Target, bacterial hypoxanthine phosphoribosyltransferase: MKSPELQKFELLLPQDKIAQAIKRLGKQISRDYKNREPIMIGILKGCIVFMADLIRNISIPIEVEFISATSYSNGQTRDEKVDMYGGPDTPLAGRHLLIVEGVVDSGRTAQTIIKQLKKQEPASIEIVTLLDKSKCRQVDIDIKYRGFDVGDDFVIGFGLDESQKYRNLPFIGKVINE

Starting minibinder: PILRLVNEMKDENGEVRVYQFVDEKGHEYFYETKTGEVYAQHPLTDEEYEEVKRGIEEIIANL

The predicted pose of the binder on its target:
Amino acid sequence: MKSPELQKFELLLPQDKIAQAIKRLGKQISRDYKNREPIMIGILKGCIVFMADLIRNISIPIEVEFISATSYSNGQTRDEKVDMYGGPDTPLAGRHLLIVEGVVDSGRTAQTIIKQLKKQEPASIEIVTLLDKSKCRQVDIDIKYRGFDVGDDFVIGFGLDESQKYRNLPFIGKVINE
Amino acid sequence: PILRLVNEMKDENGEVRVYQFVDEKGHEYFYETKTGEVYAQHPLTDEEYEEVKRGIEEIIANL
């Protein structure tokens, strides 16, 4: 019996390249946030692998929090709606916040999260992302730390999925159509 | 399982870092060359994992 058509991938980032970038990002954050005890806020689910590796490369005291966010409507509402679930259990006033994403594309999720967090009057909010799909940007946001700019590629692996598949792959691949 | 090589994922130097395989039931496997690890998209027992890994490595050795 012939198998269904198989999705093929091009290797975008091998594991060792990702590890090098995460080490660099962790070092930069450690220097920039010395004596600030930042709260790392992971945006689930795509952040999960990147976040776990990143924090193990940060040599200063940190706190860890997570937010789940959905950036689409179910086709019955506007695309710009972002629902947030969970969130910090600690007061944010006066704290330094680092939003951690696996990938940023349109920037709408990050923009919504920043607007909500600003209501709690943190001392600062910045974004660290492993991947920046900069060609997909639809809003004006500032990403302070980025691992790689990947344009508009559809990517999988290292916590990033297609229909919940491939998150456990230790590399980043891009979808190719054939 | 009967394994078929379907794709070679190469780094910037043209070196294959990941092999993509499929079995006769359409199950997907990724083999990472640096670690020798197999990533399956369906559950495997330990014995099935070792059988798949050995099969993949034999195919690669004969390329």
């Amino acid at each position: 019996m012939k198998s269904p058509e198989l999705q093929k991938f091009e290797l975008l980032l091998p594991q060792d390249k990702i590890a090098q970038a995460i080490k660099r990002l962790g070092k930069q954050i450690s220097r920039d946030y010395k004596n600030r005890e930042p709260i790392m806020i992971g945006i689930l689910k795509g952040c999960i692998v990147f976040m776990a590796d990143l924090i193990r490369n940060i040599s200063i005291p940190i706190e860890v929090e997570f937010i789940s966010a959905t950036s689409y409507s179910n086709g019955q509402t506007r695309d710009e709606k972002v629902d947030m679930y969970g969130g910090p259990d600690t007061p944010l006033a006066g704290r330094h916040l680092l939003i951690v994403e696996g990938v940023v594309d349109s920037g709408r999720t990050a923009q919504t999260i920043i607007k909500q967090l600003k209501k709690q009057e943190p001392a600062s909010i910045e974004i660290v992302t492993l991947l920046d799909k900069s060609k997909c940007r639809q809003v004006d946001i500032d990403i302070k730390y980025r691992g790689f700019d990947v344009g508009d590629d559809f990517v999988i692996g290292f916590g990033l999925d297609e229909s919940q598949k491939y998150r456990n792959l230790p590399f980043i691949g891009k979808v190719i159509n054939e | 399982p009967i394994l078929r090589l379907v794709n070679e994922m190469k780094d910037e130097n043209g070196e294959v870092r990941v092999y993509q395989f499929v079995d006769e039931k359409g199950h997907e496997y990724f083999y990472e060359t640096k670690t020798g690890e197999v990533y399956a998209q369906h559950p495997l027992t330990d014995e099935e994992y070792e059988e798949v890994k050995r099969g993949i490595e034999e195919i690669i050795a004969n390329l």

All structures and binding outcomes here are computed predictions, and none was measured in an assay.

## Variant 1

What does Glu28Asp + Tyr39Asp, on the binder's third and fourth strands, do to binding?

Prediction: Affinity is lower. Glu28 forms a salt bridge with target Lys165, hydrogen-bonds to Tyr166 and packs against Leu6 and Tyr166. The shorter Asp28 only grazes Leu6 and Tyr166. At binder position 39, aspartate keeps target Leu169 but loses Pro170. Binder Gln41 gains a hydrogen bond to target Asn168, apparently too little to compensate. Either shortened side chain could be responsible.

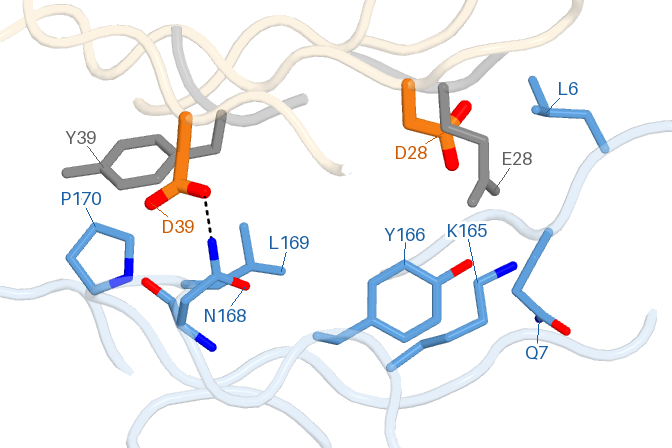
Glu28Asp + Tyr39Asp near target Lys165, Tyr166, Leu169 and Pro170, with old side chains gray, new ones orange and target residues blue. These views use one predicted model apiece and draw its polar contacts as dashes; the text goes by what most predictions agree on, which may be fewer bonds.

## Variant 2

How does Glu32Met, on the binder's third strand, fare?

Prediction: It comes out ahead. Glu32 only brushes target Gln15 and Pro170, whereas Met32 packs against Pro170 and Phe171. Binder Tyr39 also gains contact with target Asn168. A flexible, nonpolar side chain probably suits these hydrophobic rings better than a carboxylate, which is costly to strip of water. The parent sequence, against which each variant is judged, now carries Met32.

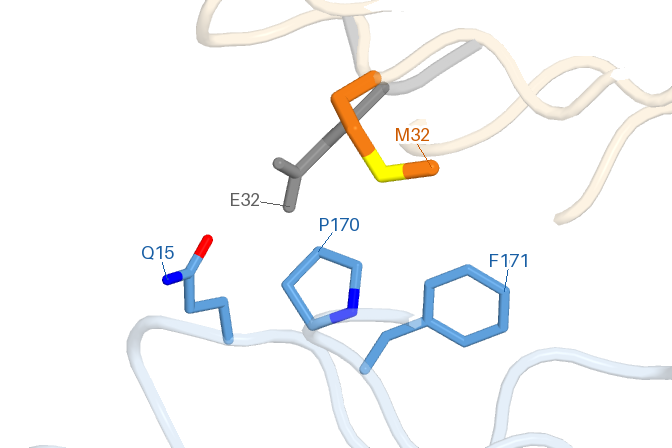
Glu32Met beside target Gln15, Pro170 and Phe171.

## Variant 3

What follows from Ile2Thr + Asn62Gln, in the binder's opening loop and its helix?

Prediction: The pair is neutral. Neither position makes lasting contact with the target before or after, which probably explains the indifference. The parent sequence stays as it is.

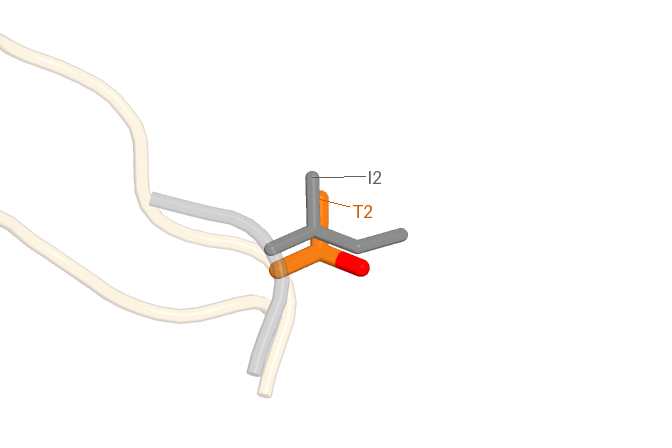
Ile2Thr, with no target residue close enough to be drawn.

## Variant 4

What is the effect of Glu12Leu + Arg17Gly, in a binder loop and the second strand?

Prediction: The pair is deleterious. Glu12 pairs with target Lys17, while Arg17 pairs with target Asp16 and lies against Leu11 and Pro14. Both salt bridges go: Leu12 finds no steady partner and Gly17 hardly reaches Leu11. Binder Val6 also loses a backbone hydrogen bond to target Lys8. New contacts, including a salt bridge from binder Lys34 to target Asp16, seem not to cover the losses. Glycine may also loosen the strand.

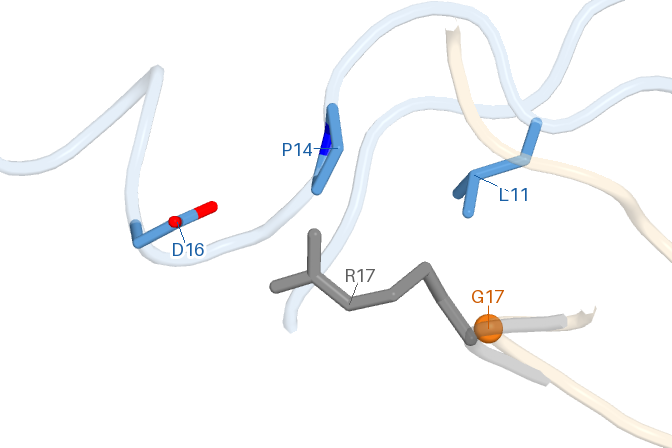
Arg17Gly near target Leu11, Pro14 and Asp16.

## Variant 5

Where does Met32Phe + Tyr39His, on the binder's third and fourth strands, leave the design?

Prediction: It falls far behind. Phe32 touches target Pro170 and Phe171 just as methionine does, but His39 retains only Pro170, giving up tyrosine's packing on Asn168 and Leu169. The visible loss is at position 39, although a rigid ring at 32 might also fit poorly. The two effects cannot be separated here.

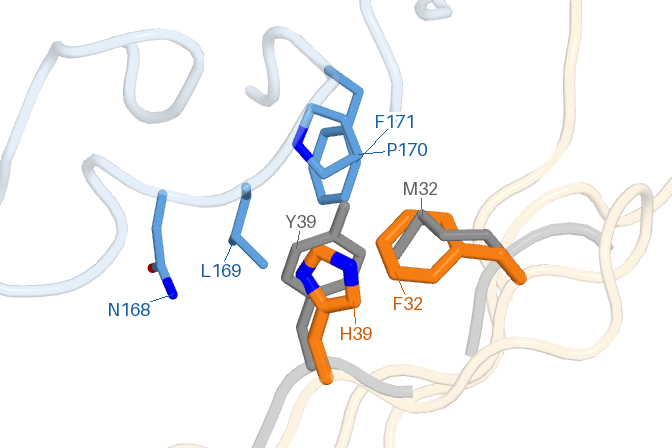
Met32Phe + Tyr39His beside target Asn168, Leu169, Pro170 and Phe171.

## Variant 6

How does binding respond to Phe30Trp, on the binder's third strand?

Prediction: Affinity is lower. Both rings sit among target Phe9, Tyr166, Leu169 and Phe171, and the variant even adds packing between binder Val6 and target Lys8. The contacts therefore do not explain the drop. One possibility is that the larger indole fits awkwardly in a hydrophobic site that phenylalanine already fills.

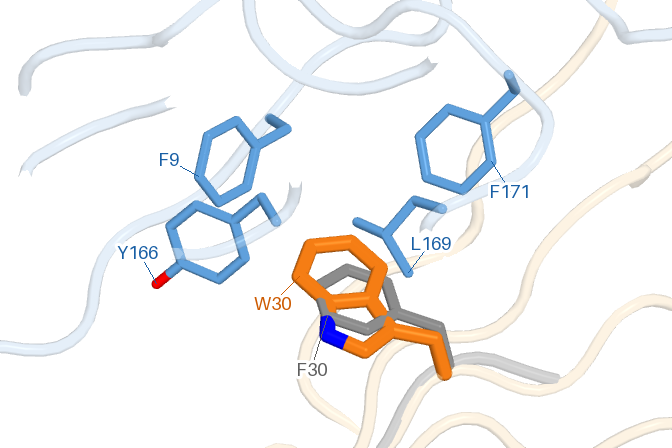
Phe30Trp among target Phe9, Tyr166, Leu169 and Phe171.

## Variant 7

What comes of Gln20Tyr + Gln41Met, on the binder's second strand and in the loop after its fourth?

Prediction: Affinity is higher. Gln20 hydrogen-bonds to the backbone of target Gln7, and Tyr20 trades that bond for packing on Phe9. Met41 rests on target Tyr166, as glutamine does, but offers a less polar surface. Binder Val6 loses its backbone hydrogen bond to target Lys8. Better cover for the target's aromatic rings plausibly outweighs the lost bonds, though neither change can be credited alone. Both join Met32 in the parent sequence.

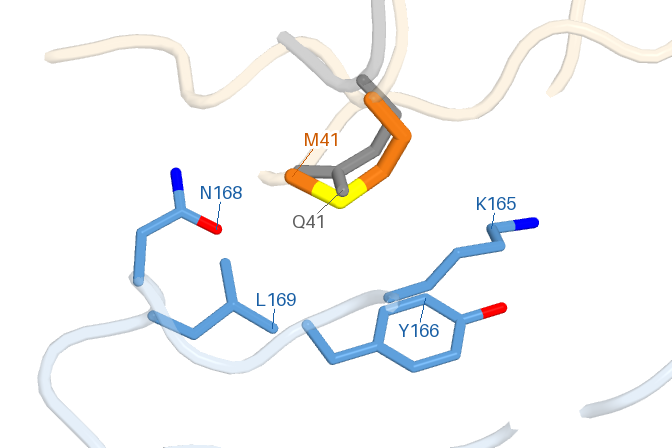
Gln41Met near target Lys165, Tyr166, Asn168 and Leu169.

## Variant 8

What happens with Tyr20Arg, on the binder's second strand?

Prediction: The change is deleterious. Arg20 still packs on target Phe9 and adds hydrogen bonds to the backbone of Pro4 and Gln7. Binder Arg4 gains a salt bridge to target Glu5, and binder Val22 meets Pro4 and Glu5. These gains leave the result unexplained. Perhaps an aromatic ring complements Phe9 better, while exposed polar bonds add little because they merely replace bonds to water.

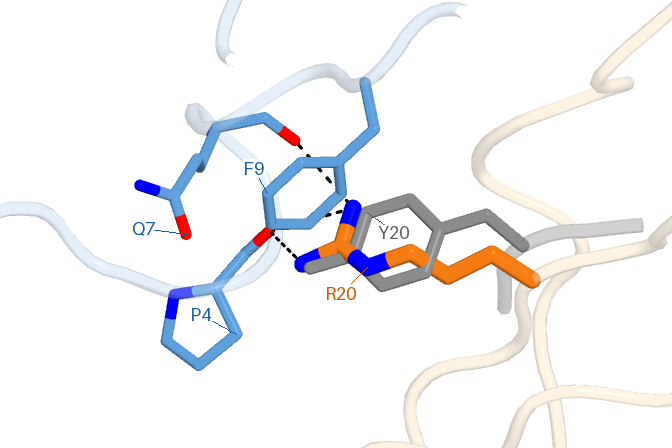
Tyr20Arg near target Pro4, Gln7 and Phe9.

## Variant 9

How does Arg17Lys + Glu28Asn, on the binder's second and third strands, compare with the parent sequence?

Prediction: Affinity is much lower. Binder Lys17 stays against target Leu11 but, despite its positive charge, does not keep the salt bridge to Asp16. Uncharged Asn28 preserves the hydrogen bond to target Tyr166 while losing both the packing on that ring and the salt bridge to Lys165. Chemically similar residues can thus make quite different contacts, though this pair does not show which loss matters more.

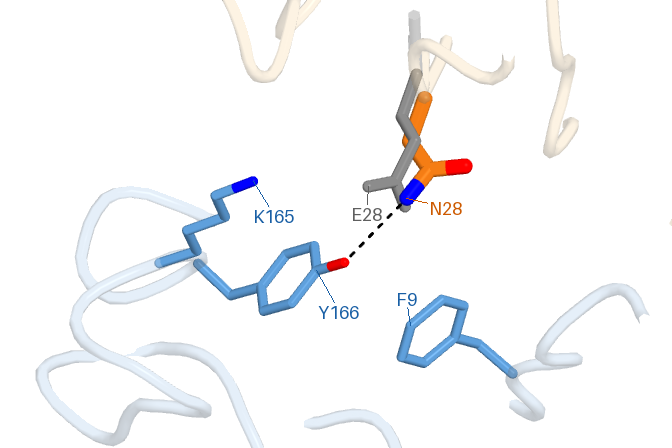
Glu28Asn near target Phe9, Lys165 and Tyr166.

## Variant 10

What does Arg4Gln + Tyr39Leu, on the binder's first and fourth strands, do?

Prediction: It comes out behind. Position 4 stays marginal, with arginine skimming target Leu6 and glutamine skimming Ser3 and Leu6. Leu39 holds on to target Leu169 but lets go of Asn168 and Pro170. That looks like the likelier cost, since leucine is hydrophobic but lacks the breadth of a tyrosine ring.

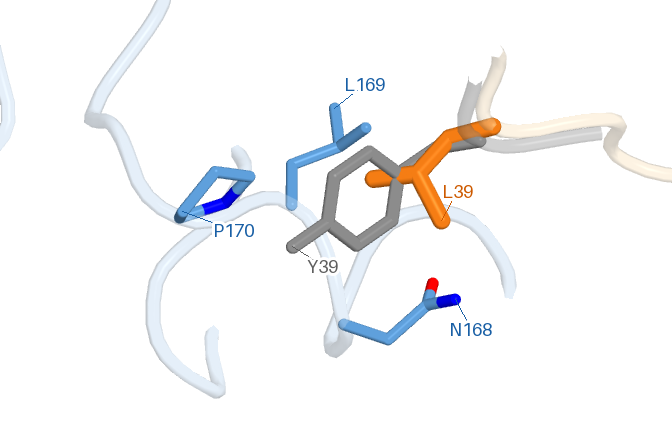
Tyr39Leu beside target Asn168, Leu169 and Pro170.

## Variant 11

What results from Asp11Ile + Val22Ile, in a binder loop and the second strand?

Prediction: Affinity is lower. Asp11 hardly touches target Leu11, while Ile11 packs on Pro14, but neighboring binder Glu12 loses its salt bridge to target Lys17. Ile22 gives up valine's faint contact with target Leu6. The new hydrophobic contact may come at the price of shifting the loop, although the change at 22 could contribute too.

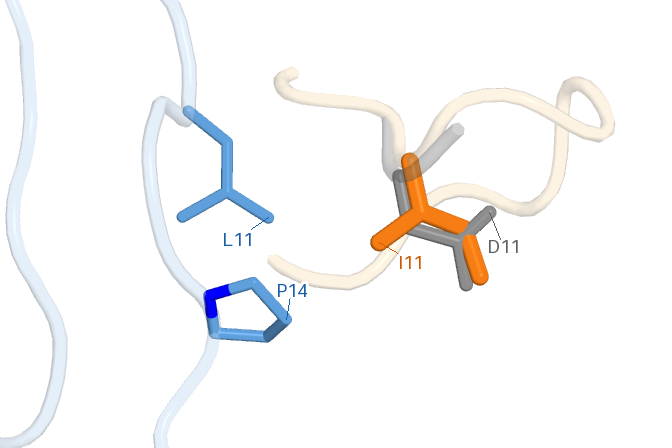
Asp11Ile near target Leu11 and Pro14.

## Variant 12

How does the design respond to Phe30Thr, on the binder's third strand?

Prediction: The change is strongly deleterious. Thr30 reaches only target Leu169, losing phenylalanine's contacts with Phe9, Tyr166 and Phe171. Binder Tyr20 picks up a hydrogen bond to the backbone of target Gln7, but the small, polar threonine probably leaves the hydrophobic site underfilled. Together with Phe30Trp, this suggests a site that favors a side chain of phenylalanine's size.

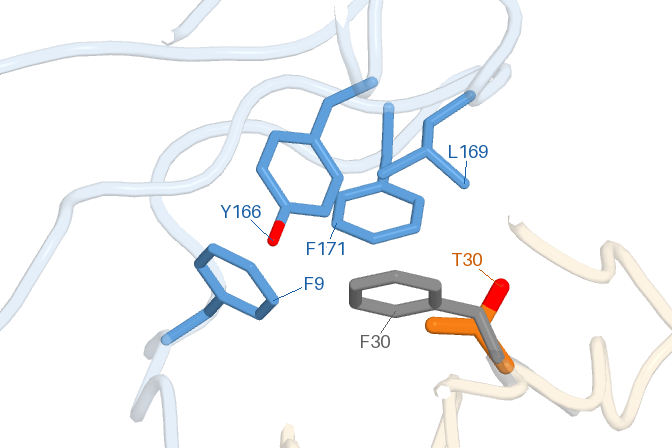
Phe30Thr among target Phe9, Tyr166, Leu169 and Phe171.

## Variant 13

What is the outcome of Tyr20Ile + Glu28Trp, on the binder's second and third strands?

Prediction: The variant lands far behind. Its complex cannot be modelled with confidence, so no new contacts can be described. In the parent sequence, Tyr20 packs on target Phe9 and Glu28 engages Lys165 and Tyr166. Isoleucine removes the ring, and tryptophan replaces a charge with bulk, but whether either or both unsettle the complex is uncertain.

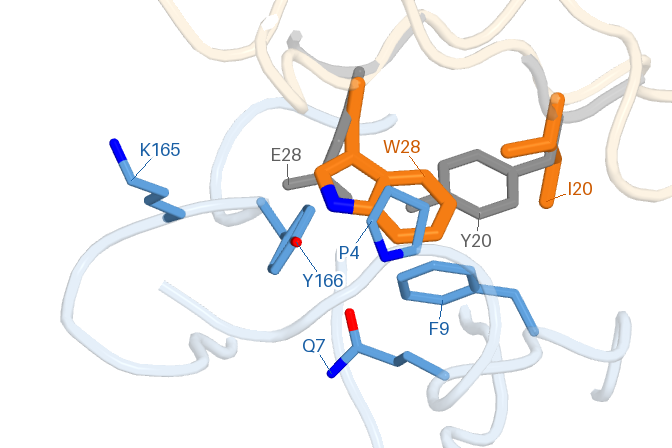
Tyr20Ile + Glu28Trp near target Phe9, Lys165 and Tyr166.

## Variant 14

What effect does Arg17His have, on the binder's second strand?

Prediction: It is neutral, and the parent sequence keeps arginine. His17 loses the salt bridge to target Asp16 but packs on Pro14 as well as Leu11. The bridge therefore seems dispensable, at least when packing replaces it. This points toward Glu28Asn as the larger problem in variant 9, without proving it, since lysine gains no such packing there.

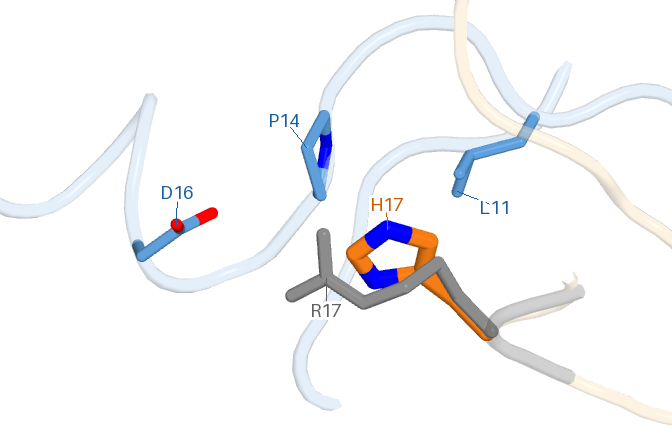
Arg17His near target Leu11, Pro14 and Asp16.

## Variant 15

How does Arg4Gln, on the binder's first strand, fare by itself?

Prediction: Affinity is about the same, and the change is not kept. Either side chain only grazes target Leu6, and added packing between binder Arg17 and target Pro14 brings no evident benefit. Because variant 10 shares this change and this parent sequence, its deficit can now be attributed mainly to Tyr39Leu.

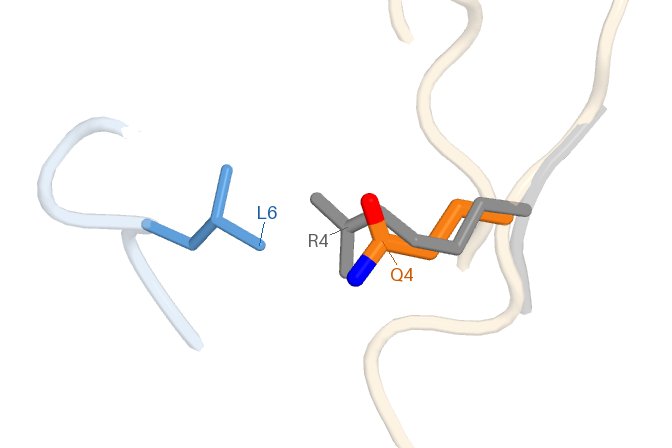
Arg4Gln beside target Leu6.

## Variant 16

What does Tyr20Leu + Met32Asp, on the binder's second and third strands, mean for binding?

Prediction: Affinity is far lower. Leu20 still packs on target Phe9, but Asp32 abandons Pro170 and Phe171, and binder Tyr39 loses target Asn168. Target Lys8 gains a backbone hydrogen bond from binder Asn7 and a salt bridge from binder Glu28, apparently to little avail. The return to an acid at 32 undoes the packing gained in variant 2 and is the likelier cause, though losing the ring at 20 may add to it.

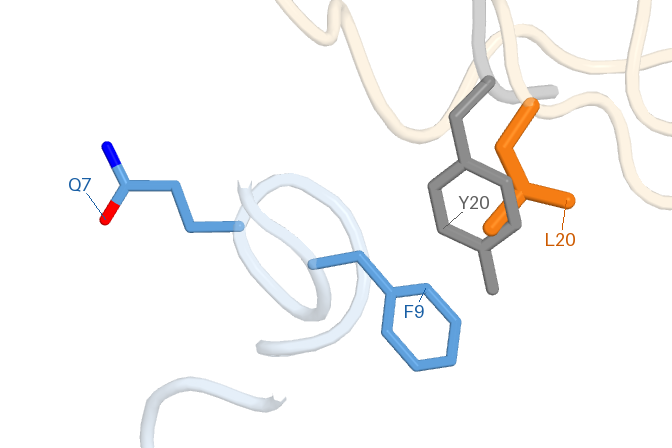
Tyr20Leu near target Gln7 and Phe9.

## Variant 17

Where does Tyr39Asn, on the binder's fourth strand, place the design?

Prediction: It comes out behind. Asn39 hydrogen-bonds to the backbone of target Asn168 and still touches Leu169, but no longer packs on Asn168 or Pro170. Aspartate, histidine, leucine and asparagine each cover only part of this target loop, suggesting that tyrosine's broad contact is worth more than an added hydrogen bond.

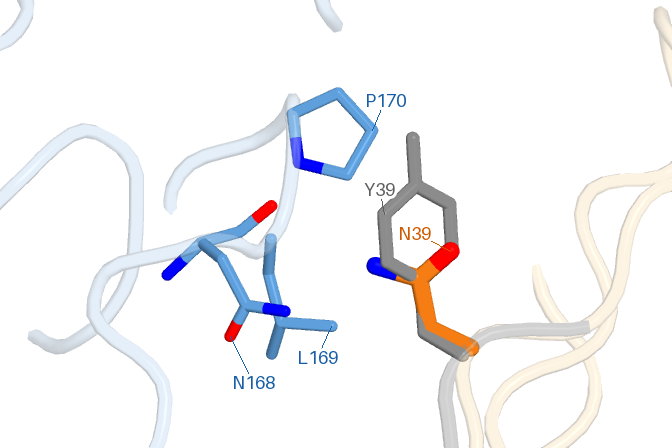
Tyr39Asn beside target Asn168, Leu169 and Pro170.

## Variant 18

What follows from Asn7Val + Met32Val, on the binder's first and third strands?

Prediction: The pair is deleterious. Asn7 packs on target Lys8 and hydrogen-bonds to the backbone of Phe9. Valine's side chain cannot form that bond and rests on Gln7 instead. Val32 retains target Pro170 and Phe171, though perhaps less snugly than the longer methionine. The clearer loss is at position 7, but the changes are not tested apart.

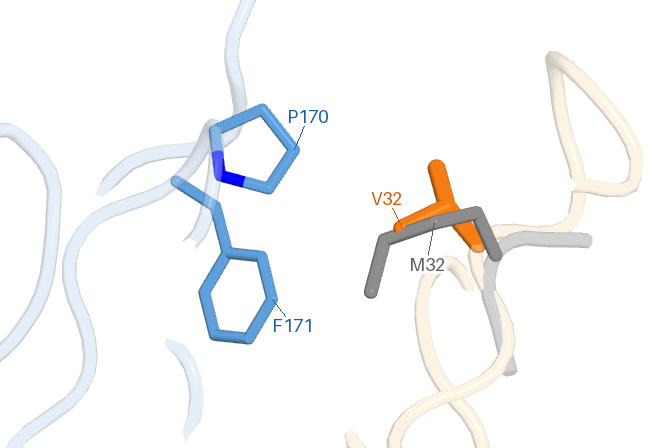
Met32Val beside target Pro170 and Phe171.

## The best design

The best design is variant 7, which carries Gln20Tyr + Glu32Met + Gln41Met. Its predicted affinity is far higher than that of the starting design, and its interface is modelled with confidence.

Final sequence: PILRLVNEMKDENGEVRVYYFVDEKGHEYFYMTKTGEVYAMHPLTDEEYEEVKRGIEEIIANL

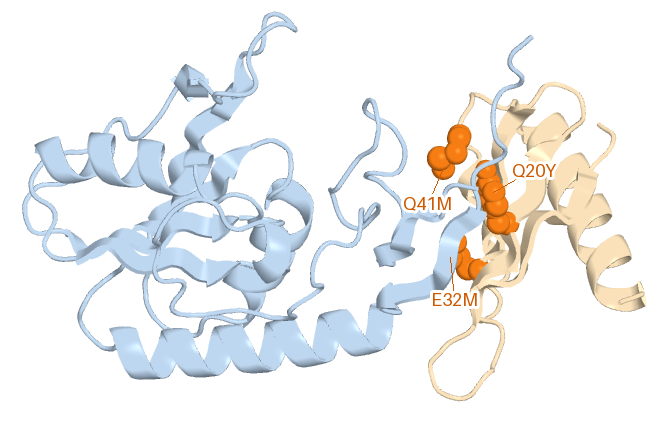
The whole final complex, with the target pale blue, the binder pale orange and the side chains that differ from the start shown as orange spheres.

## What this target wants from a binder

The predictions favor a binder sheet that covers the hydrophobic surface formed by target Phe9, Leu11, Tyr166, Leu169, Pro170 and Phe171. On the binder, they prefer phenylalanine at 30 to a larger or smaller residue, methionine at 32 to an acid, and tyrosine at 39 to every replacement tried. Tyr20 against target Phe9 and Met41 against target Tyr166 are favored as a pair. Binder Val6, Met9 and Val18 also pack on the target but are never varied.

Around this core, the predictions favor keeping binder Glu28 for target Lys165 and Tyr166, binder Asn7 for the backbone of target Phe9, and binder Glu12 for target Lys17, though all this evidence comes from paired changes. Binder position 17 accepts arginine or histidine, and the changes tried at 2, 4 and 62 make little predicted difference.

The predictions argue against shrinking the aromatic side chains, placing an acid against target Pro170 and Phe171, or expecting extra polar contacts to make up for lost hydrophobic packing.